# Fitting a nanobody to prefoldin subunit 6

This site on prefoldin subunit 6, from Saccharomycetales yeasts, poses a mixed chemical problem. Its helices intersperse hydrophobic side chains with charged ones, and strands lie alongside. A binder must cover nonpolar surface while compensating any polar groups it takes out of water.

Target sequence: MSDLAAAYQALQSELEVLVIARQKLETQLQENKIVSEEFSELKEDTQVYKLTGNVLLPVEQSEANSNVAKRLEFIQTEIGRCENNLKAKQQEQEKLRAELIKLRGAQ

Starting nanobody (VHH): AVQLQASGGGFVQPGGSLRLSCAASGFKLHIFSMGWFRQAPGKEREFVSAIRPRDGETYYADSVKGRFTISRDNSKNTVYLQMNSLRAEDTATYYCAALFFGFDGSFVLAYWGQGTQVTVSS

Co-folded model of the target and the binder:
């Protein structure tokens, strides 16, 4: 009884961490989509820069666009992994809840 | 379009203080980090300070830590740079910029404002 309850509580904590992580990733995704849209609207002769240490270095717009695209792809992949982990943990938690209910009903 | 207008520059003696302001328009700026850069004659533009829009985390170049403070007033869509204990080497044109976070953790600058002159001289 107490071992199952402890396992249930540990799983609940893991789920809370995953929910927070997903929310953070979704916020980052929206921020980067807005940035990507801004880059698509730049005039071709607009110079963009990258901050390296304390110094600004010029970069090509195509390099900057590639950087943003890679970030978006990474964030989308991490959201997918987080959602898969959530689904797996939620299924495990349902199983533990059902076992806890059976033990209480048998008593 | 995004527009950034820096103001508040002037002449000041060493040890003095100035506060720069940057008024922003173009409503996507609330997503970008805002920053200050400066350029002395014959030198490259260099980073001074930045502030993130959501958590308000601040960043400073080592040369200005403890003397400069960046802040943001979201109700006025304005960013400030409080410059204290000014030195002759702080003399430069100061630029306000909209920044976004790059893939490798660096900022990738998309937009510049017009600069404001700061001159620190006896």
């Amino acid at each position: 009884m107490s071992d199952l309850a402890a396992a249930y509580q540990a799983l609940q904590s893991e789920l809370e961490v995953l929910v927070i992580a997903r929310q953070k990733l979704e916020t980052q995704l929206q921020e980067n989509k807005i940035v990507s849209e801004e880059f698509s609207e730049l005039k071709e002769d607009t110079q963009v820069y990258k901050l390296t240490g304390n110094v600004l270095l010029p970069v090509e717009q195509s390099e900057a666009n590639s950087n943003v695209a890679k970030r978006l792809e990474f964030i989308q992949t991490e959201i997918g992994r987080c959602e898969n982990n959530l689904k797996a943990k939620q299924q495990e938690q349902e199983k533990l809840r059902a076992e806890l209910i059976k033990l209480r009903g048998a008593q | 379009a995004v527009q950034l207008q820096a103001s508040g520059g002037g002449f000041v003696q060493p040890g003095g203080s100035l506060r720069l302001s940057c008024a922003a328009s173009g409503f996507k700026l609330h997503i970008f980090s805002m920053g200050w850069f400066r350029q002395a004659p014959g030198k490259e533009r260099e980073f001074v300070s930045a502030i993130r829009p959501r958590d308000g985390e601040t960043y400073y170049a080592d040369s200005v830590k403890g003397r400069f403070t960046i802040s943001r007033d979201n109700s006025k869509n304005t960013v400030y740079l409080q410059m204290n204990s000014l030195r002759a080497e702080d003399t430069a044109t100061y630029y306000c910029a909209a920044l976004f976070f790059g893939f490798d953790g660096s900022f990738v600058l998309a937009y510049w404002g017009q600069g404001t002159q700061v001159t620190v001289s006896s």

All structures and outcomes here are model predictions, and none is an experimental measurement. Numbering runs sequentially along each chain, without an antibody scheme, and residues belong to the binder unless marked as the target's. Each trial modifies the reference, the best design so far.

## Trial 1: p.Ile31Arg + p.Phe103Leu + p.Phe107Asp

The predicted affinity of this variant comes out behind that of the starting design. Originally, Ile31 in CDR1 touches target Ile34. In CDR3, Phe103 rests on target Lys70, Arg71 and Phe74, while Phe107 packs against target Leu51 and pairs with its backbone. The variant cannot be placed reliably. Putting charges at hydrophobic contacts may be costly, but the effects cannot be separated.

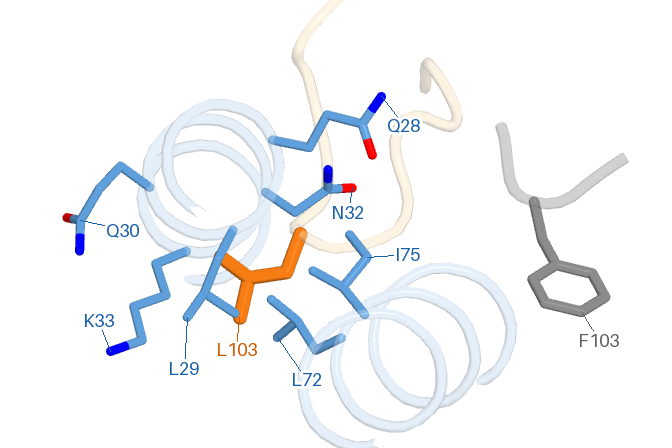
p.Phe103Leu overlaid on the earlier pose, with the old side chain gray, the new one orange and target residues, including Asn32, Leu72 and Ile75, blue. Throughout, dashed lines are the polar contacts of just the one model drawn; a bond that most other predictions lack is treated as absent in the text.

## Trial 2: p.Lys28Thr

With p.Lys28Thr, predicted binding improves, and the variant becomes the reference. Neither side chain at this CDR1 position touches the target consistently. Elsewhere, Asp104 gains a hydrogen bond to target Asn67, and framework Arg45 leaves target Leu56. No direct contact explains the gain.

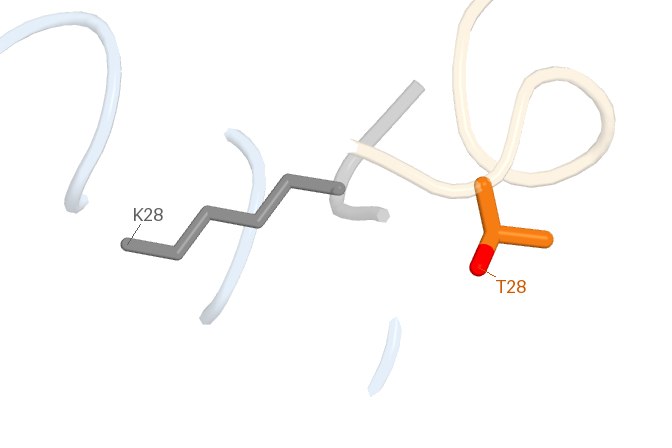
p.Lys28Thr, with the old binder overlaid on the new pose and no target residue near enough to draw.

## Trial 3: p.Phe100Met + p.Phe103Glu

Carrying this pair, the binder is expected to interact more weakly than the reference. Phe100 in CDR3 sits among target Asn32, Val35, Phe39, Val68 and Arg71, and Phe103 supplements its packing with a backbone hydrogen bond to target Asn67. No dependable pose emerges, perhaps because flexible chains replace both rings poorly.

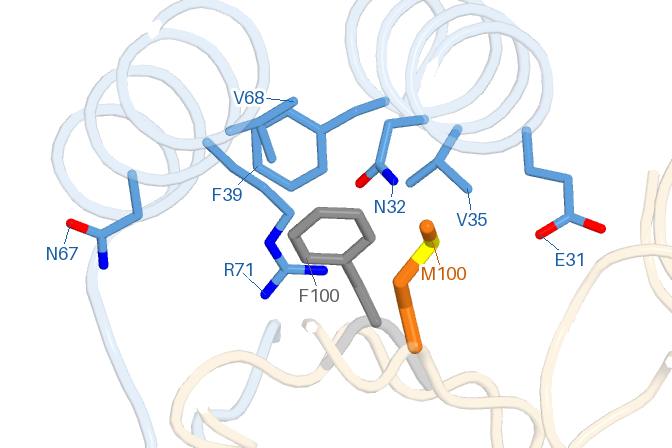
p.Phe100Met among target Asn32, Val35, Phe39, Val68 and Arg71.

## Trial 4: p.Arg54Ser + p.Phe103Tyr

These substitutions produce looser predicted binding. In the reference, Arg54 in CDR2 touches target Thr27 and forms a salt bridge with target Glu31. Serine removes that charge, while tyrosine adds a hydroxyl to the ring beside target Phe74. The new geometry is uncertain, and either change could be responsible.

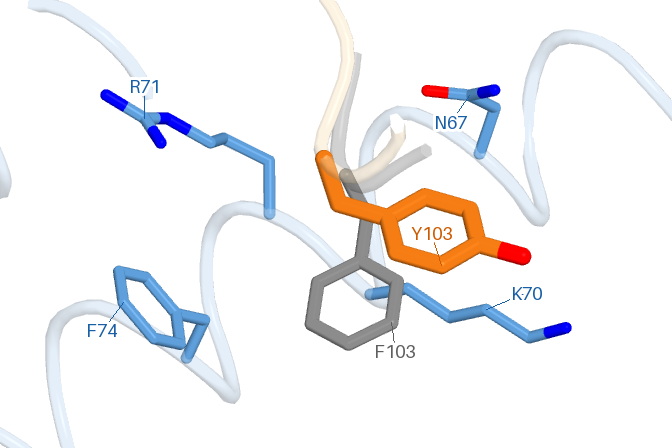
p.Phe103Tyr beside target Asn67, Lys70, Arg71 and Phe74.

## Trial 5: p.Phe32Met + p.Phe103Asp

As a variant of the reference, this design is a weaker binder in the prediction. Phe32 in CDR1 normally lies against target Val35 and Glu38, and the variant's contacts are unresolved. Aspartate might seem suited to target Lys70 and Arg71, but their long hydrocarbon stems may prefer the ring of Phe103.

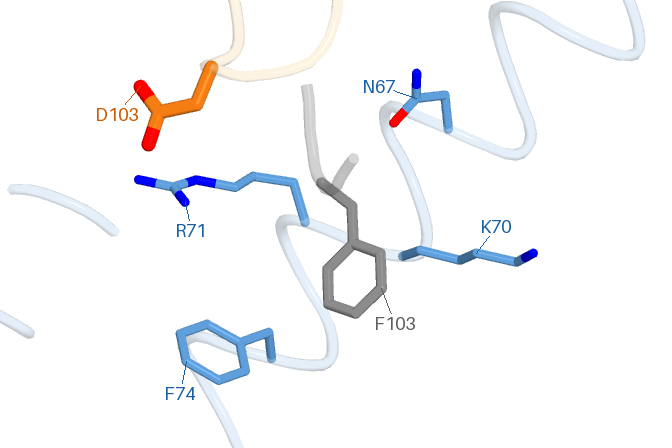
p.Phe103Asp overlaid on the earlier pose, near target Asn67, Lys70, Arg71 and Phe74.

## Trial 6: p.Phe100Met + p.Phe107Ile

Consider this pair, which worsens predicted binding. It removes one ring from the helical surface around target Val35 and another from target Leu51 on the strand, leaving no trustworthy pose. Both replacements are nonpolar, which suggests that shape matters in at least one place.

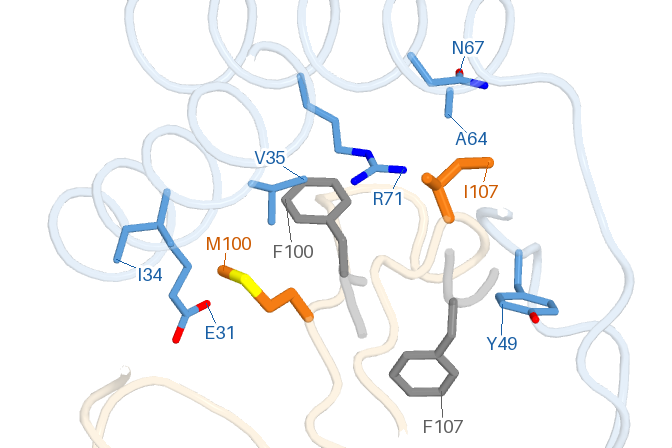
p.Phe100Met + p.Phe107Ile, with target residues including Val35, Tyr49, Asn67 and Arg71.

## Trial 7: p.Ile31Ala + p.Val108Leu

The computed affinity of this variant comes out ahead, and both substitutions are kept. Although smaller, Ala31 retains the contacts with target Glu31 and Ile34. In CDR3, Leu108 keeps valine's contacts with target Phe39 and Ala64 and also reaches target Lys50 and Asn67, plausibly filling space better. In CDR2, Pro53 now meets target Glu31, though Arg52 approaches the like-charged target Arg71.

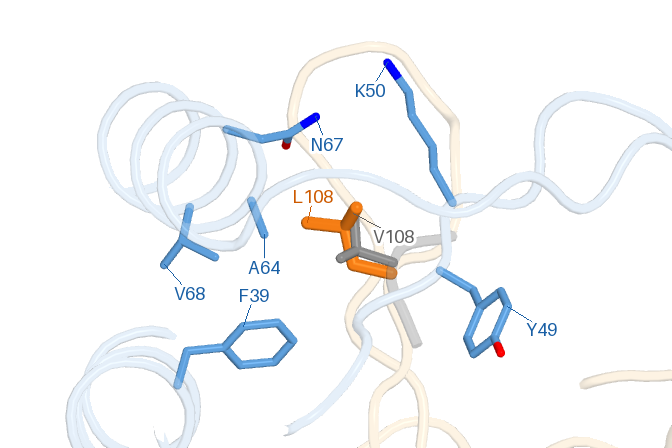
p.Val108Leu among target Phe39, Lys50, Ala64 and Asn67.

## Trial 8: p.Ser106Glu

With p.Ser106Glu, modelled binding holds about steady, so serine stays. Both side chains at this CDR3 position touch target Lys50, and glutamate adds packing and a hydrogen bond with target Thr52. The cost of dehydrating a carboxylate may cancel that benefit.

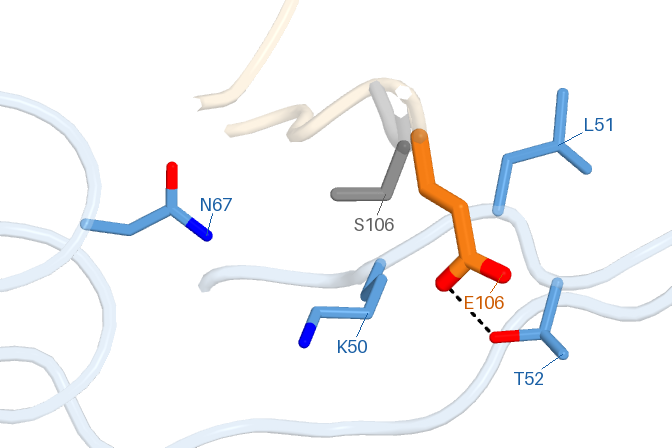
p.Ser106Glu beside target Lys50, Leu51 and Thr52.

## Trial 9: p.Phe100Leu

Carrying p.Phe100Leu, the binder forms a weaker predicted interaction than the reference. Leucine still touches target Val35, Phe39 and Val68 but misses target Asn32 and Arg71, and Asp104 loses its hydrogen bond to target Asn67. This single substitution isolates position 100: the broad, flat ring apparently spans the surface better than an aliphatic chain.

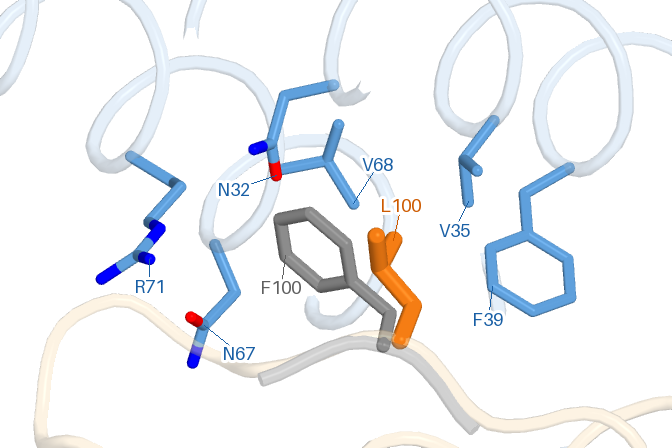
p.Phe100Leu among target Asn32, Val35, Phe39, Val68 and Arg71.

## Trial 10: p.Ser106Gln + p.Leu109Phe

This pair produces far looser predicted binding. In the reference, Ser106 touches target Lys50, while Leu109 in CDR3 lies against target Tyr49 and shares a backbone hydrogen bond with it. The variant has no reliable placement. Since position 106 tolerates the similarly sized glutamate, suspicion falls on Phe109 crowding the strand pairing, though this is unproven.

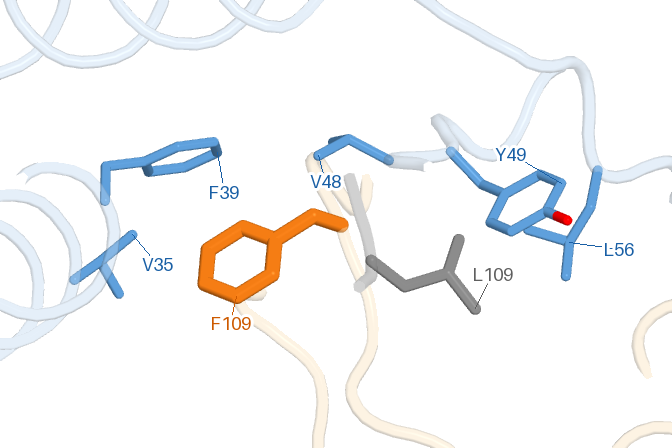
p.Leu109Phe near target Val48, Tyr49 and Leu56.

## Trial 11: p.His30Leu + p.Arg52Leu + p.Leu108Trp

This variant is predicted to bind about as well as the reference and is not adopted. Position 30 in CDR1 goes from grazing target Ile34 to grazing target Glu31. Leu52 removes the charge near target Arg71 but makes no lasting contact. Trp108 gives up target Phe39 and reaches target Val59 and Glu63.

Elsewhere, framework Phe47 gains packing and a backbone hydrogen bond with target Asn54, and Leu109 meets target Leu56. However, Phe100 leaves target Asn32, and Asp104 loses its bond to target Asn67. Gains and losses may simply balance.

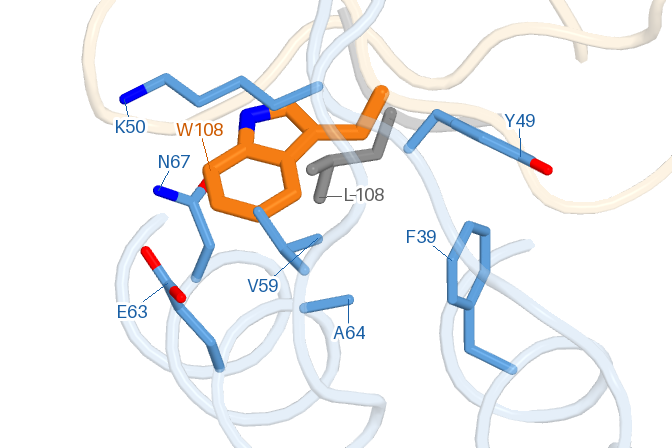
p.Leu108Trp among target Phe39, Lys50, Val59, Glu63 and Ala64.

## Trial 12: p.Ala31Lys + p.Phe100Leu

Consider this combination, which greatly worsens predicted binding. Its contacts cannot be assigned with confidence, but p.Phe100Leu alone costs less against the same reference, so lysine appears to add harm. A long, charged chain may fit poorly where Ala31 meets target Ile34, despite the nearby target Glu31.

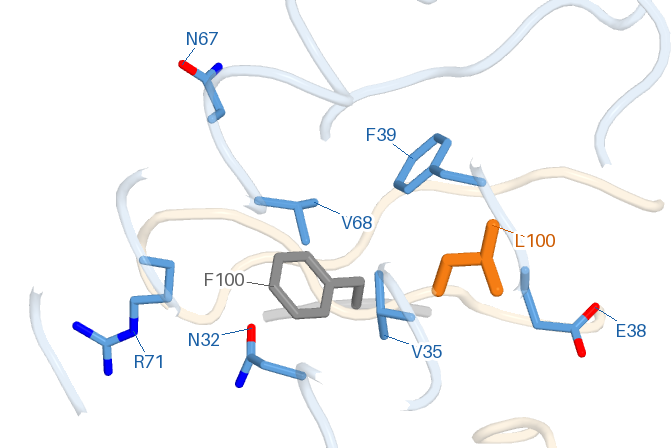
p.Phe100Leu with target residues including Val35, Phe39, Val68 and Arg71.

## Trial 13: p.Ala31Ser + p.Phe103Ser

The predicted affinity of the double serine variant falls behind that of the reference. Ser31 keeps target Ile34 but loses target Glu31. Ser103 adds a hydrogen bond to target Asn67 and still touches target Lys70 and Arg71, but cannot reach target Phe74. Hydrogen bonds from Asp104 to target Asn67 and from Tyr111 to target Glu38 also disappear. The new polar contact seems insufficient compensation.

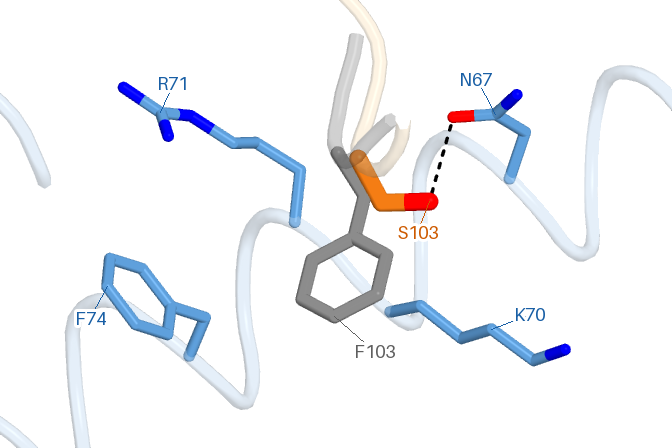
p.Phe103Ser beside target Asn67, Lys70, Arg71 and Phe74.

## Trial 14: p.Phe32Tyr + p.Phe101Tyr + p.Leu109Ala

With these substitutions, computed binding improves, giving a new reference. Tyr32 preserves the ring's packing and adds a hydrogen bond to target Glu38, as Tyr111 loses its own. Tyr101 in CDR3 stays against target Arg71 without the former backbone hydrogen bond. Ala109 gives up packing on target Tyr49 but keeps the backbone pairing, and Arg45 returns to target Leu56. The Tyr32 hydroxyl may help, but its contribution is not isolated.

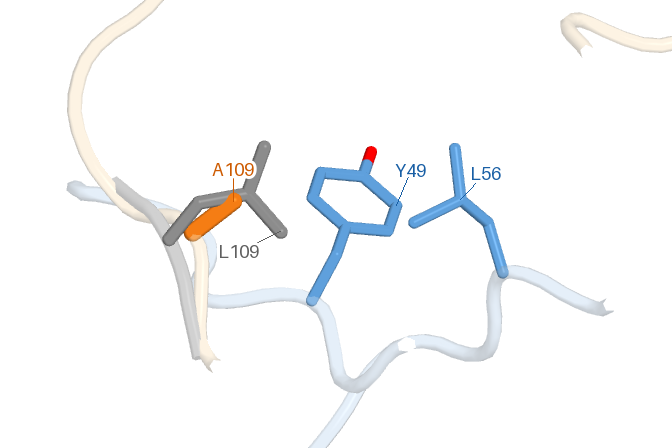
p.Leu109Ala near target Tyr49 and Leu56.

## Trial 15: p.Arg54Ser + p.Tyr101Phe + p.Phe107Tyr

Carrying this set, the binder is expected to interact more strongly, and it becomes the reference. Arg54, which by now only touches target Thr27, gives way to a serine that hydrogen-bonds to target Glu31 through both backbone and side chain. The restored Phe101 stays on target Arg71, and Tyr107 keeps the packing and backbone bond with target Leu51. Serine's acceptance here hints that Tyr103 is the liability in trial 4, although the backgrounds differ.

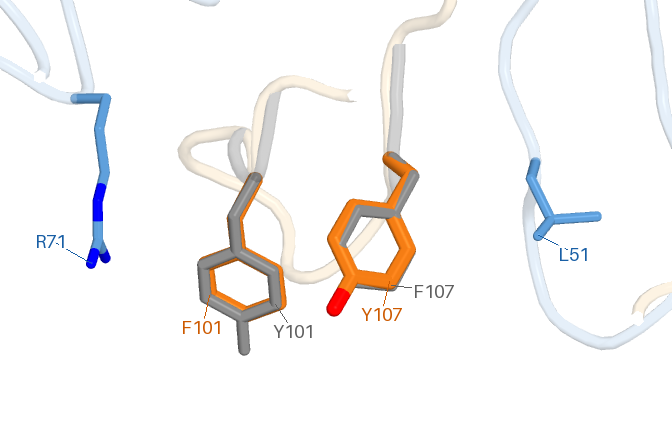
p.Phe107Tyr + p.Tyr101Phe with target Leu51 and Arg71.

## Trial 16: p.Tyr32Ile + p.Phe103Leu

This pair produces far looser modelled binding, and no credible pose remains. Isoleucine lacks both the ring that covers target Val35 and the hydroxyl available to target Glu38, while leucine replaces the ring against target Lys70, Arg71 and Phe74. Branched aliphatic chains seem poor stand-ins at one or both positions.

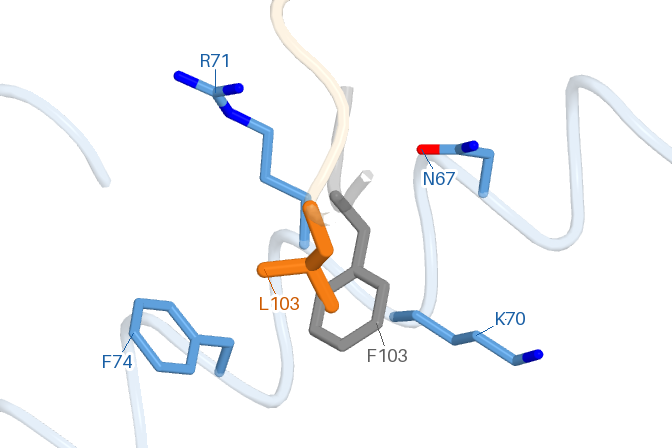
p.Phe103Leu beside target Asn67, Lys70, Arg71 and Phe74.

## Trial 17: p.Tyr107Leu + p.Ala110Val

As a variant of the reference, this design is a stronger predicted binder, and both substitutions are kept. Leu107 preserves the packing and backbone bond with target Leu51, so a ring is dispensable there. Val110 in CDR3 touches target Phe39 and Leu42, as alanine does. Meanwhile, Phe101 leaves target Arg71, and Leu108 leaves target Phe39. Valine may fill its space more snugly, but the contacts alone do not explain the gain.

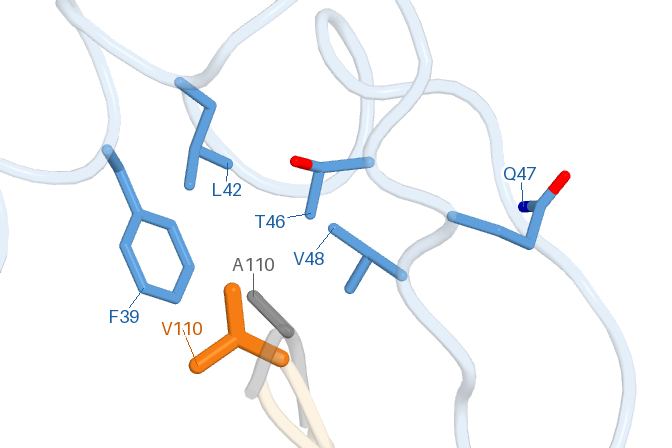
p.Ala110Val near target Phe39, Leu42 and Val48.

## The resulting design

The best design is that of trial 17, predicted to bind far better than the start. It carries p.Lys28Thr + p.Ile31Ala + p.Phe32Tyr + p.Arg54Ser + p.Phe107Leu + p.Val108Leu + p.Leu109Ala + p.Ala110Val.

Final sequence: AVQLQASGGGFVQPGGSLRLSCAASGFTLHAYSMGWFRQAPGKEREFVSAIRPSDGETYYADSVKGRFTISRDNSKNTVYLQMNSLRAEDTATYYCAALFFGFDGSLLAVYWGQGTQVTVSS

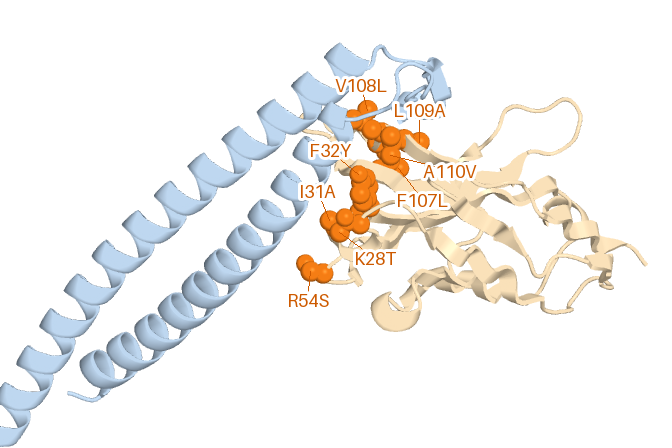
The final complex, with the target pale blue, the binder pale orange and side chains that differ from the start as orange spheres.

## What this target wants from a binder

On the helices, the predictions favor aromatic rings: Phe100 against target Val35 and Val68, Phe103 across target Lys70, Arg71 and Phe74, and Tyr32 at target Val35 and Glu38. The evidence is cleanest for Phe100. Every variant replacing Phe103 also loses, but always with other substitutions present.

Along the strand, they favor backbone pairing from positions 107 and 109 to target Leu51 and Tyr49. Leucine or an aromatic ring serves at 107, and alanine suffices at 109. Medium-sized hydrophobic side chains suit 108 and 110, while framework Phe37, Phe47 and Trp112 together cover target Leu51 and Leu56.

Around this core, they favor a small Ala31 and short polar partners. In the final model, Ser54 bonds to target Glu31, Thr28 now bonds to target Glu38, and Asp55 and Asp104 form salt bridges with target Lys24 and Lys50, respectively.

The predictions argue against removing the rings at 32, 100 and 103 and, more tentatively, against long cationic chains at 31, aspartate or isoleucine at 107, and phenylalanine at 109. An added hydrogen bond need not improve predicted binding, especially when it comes at the expense of packing.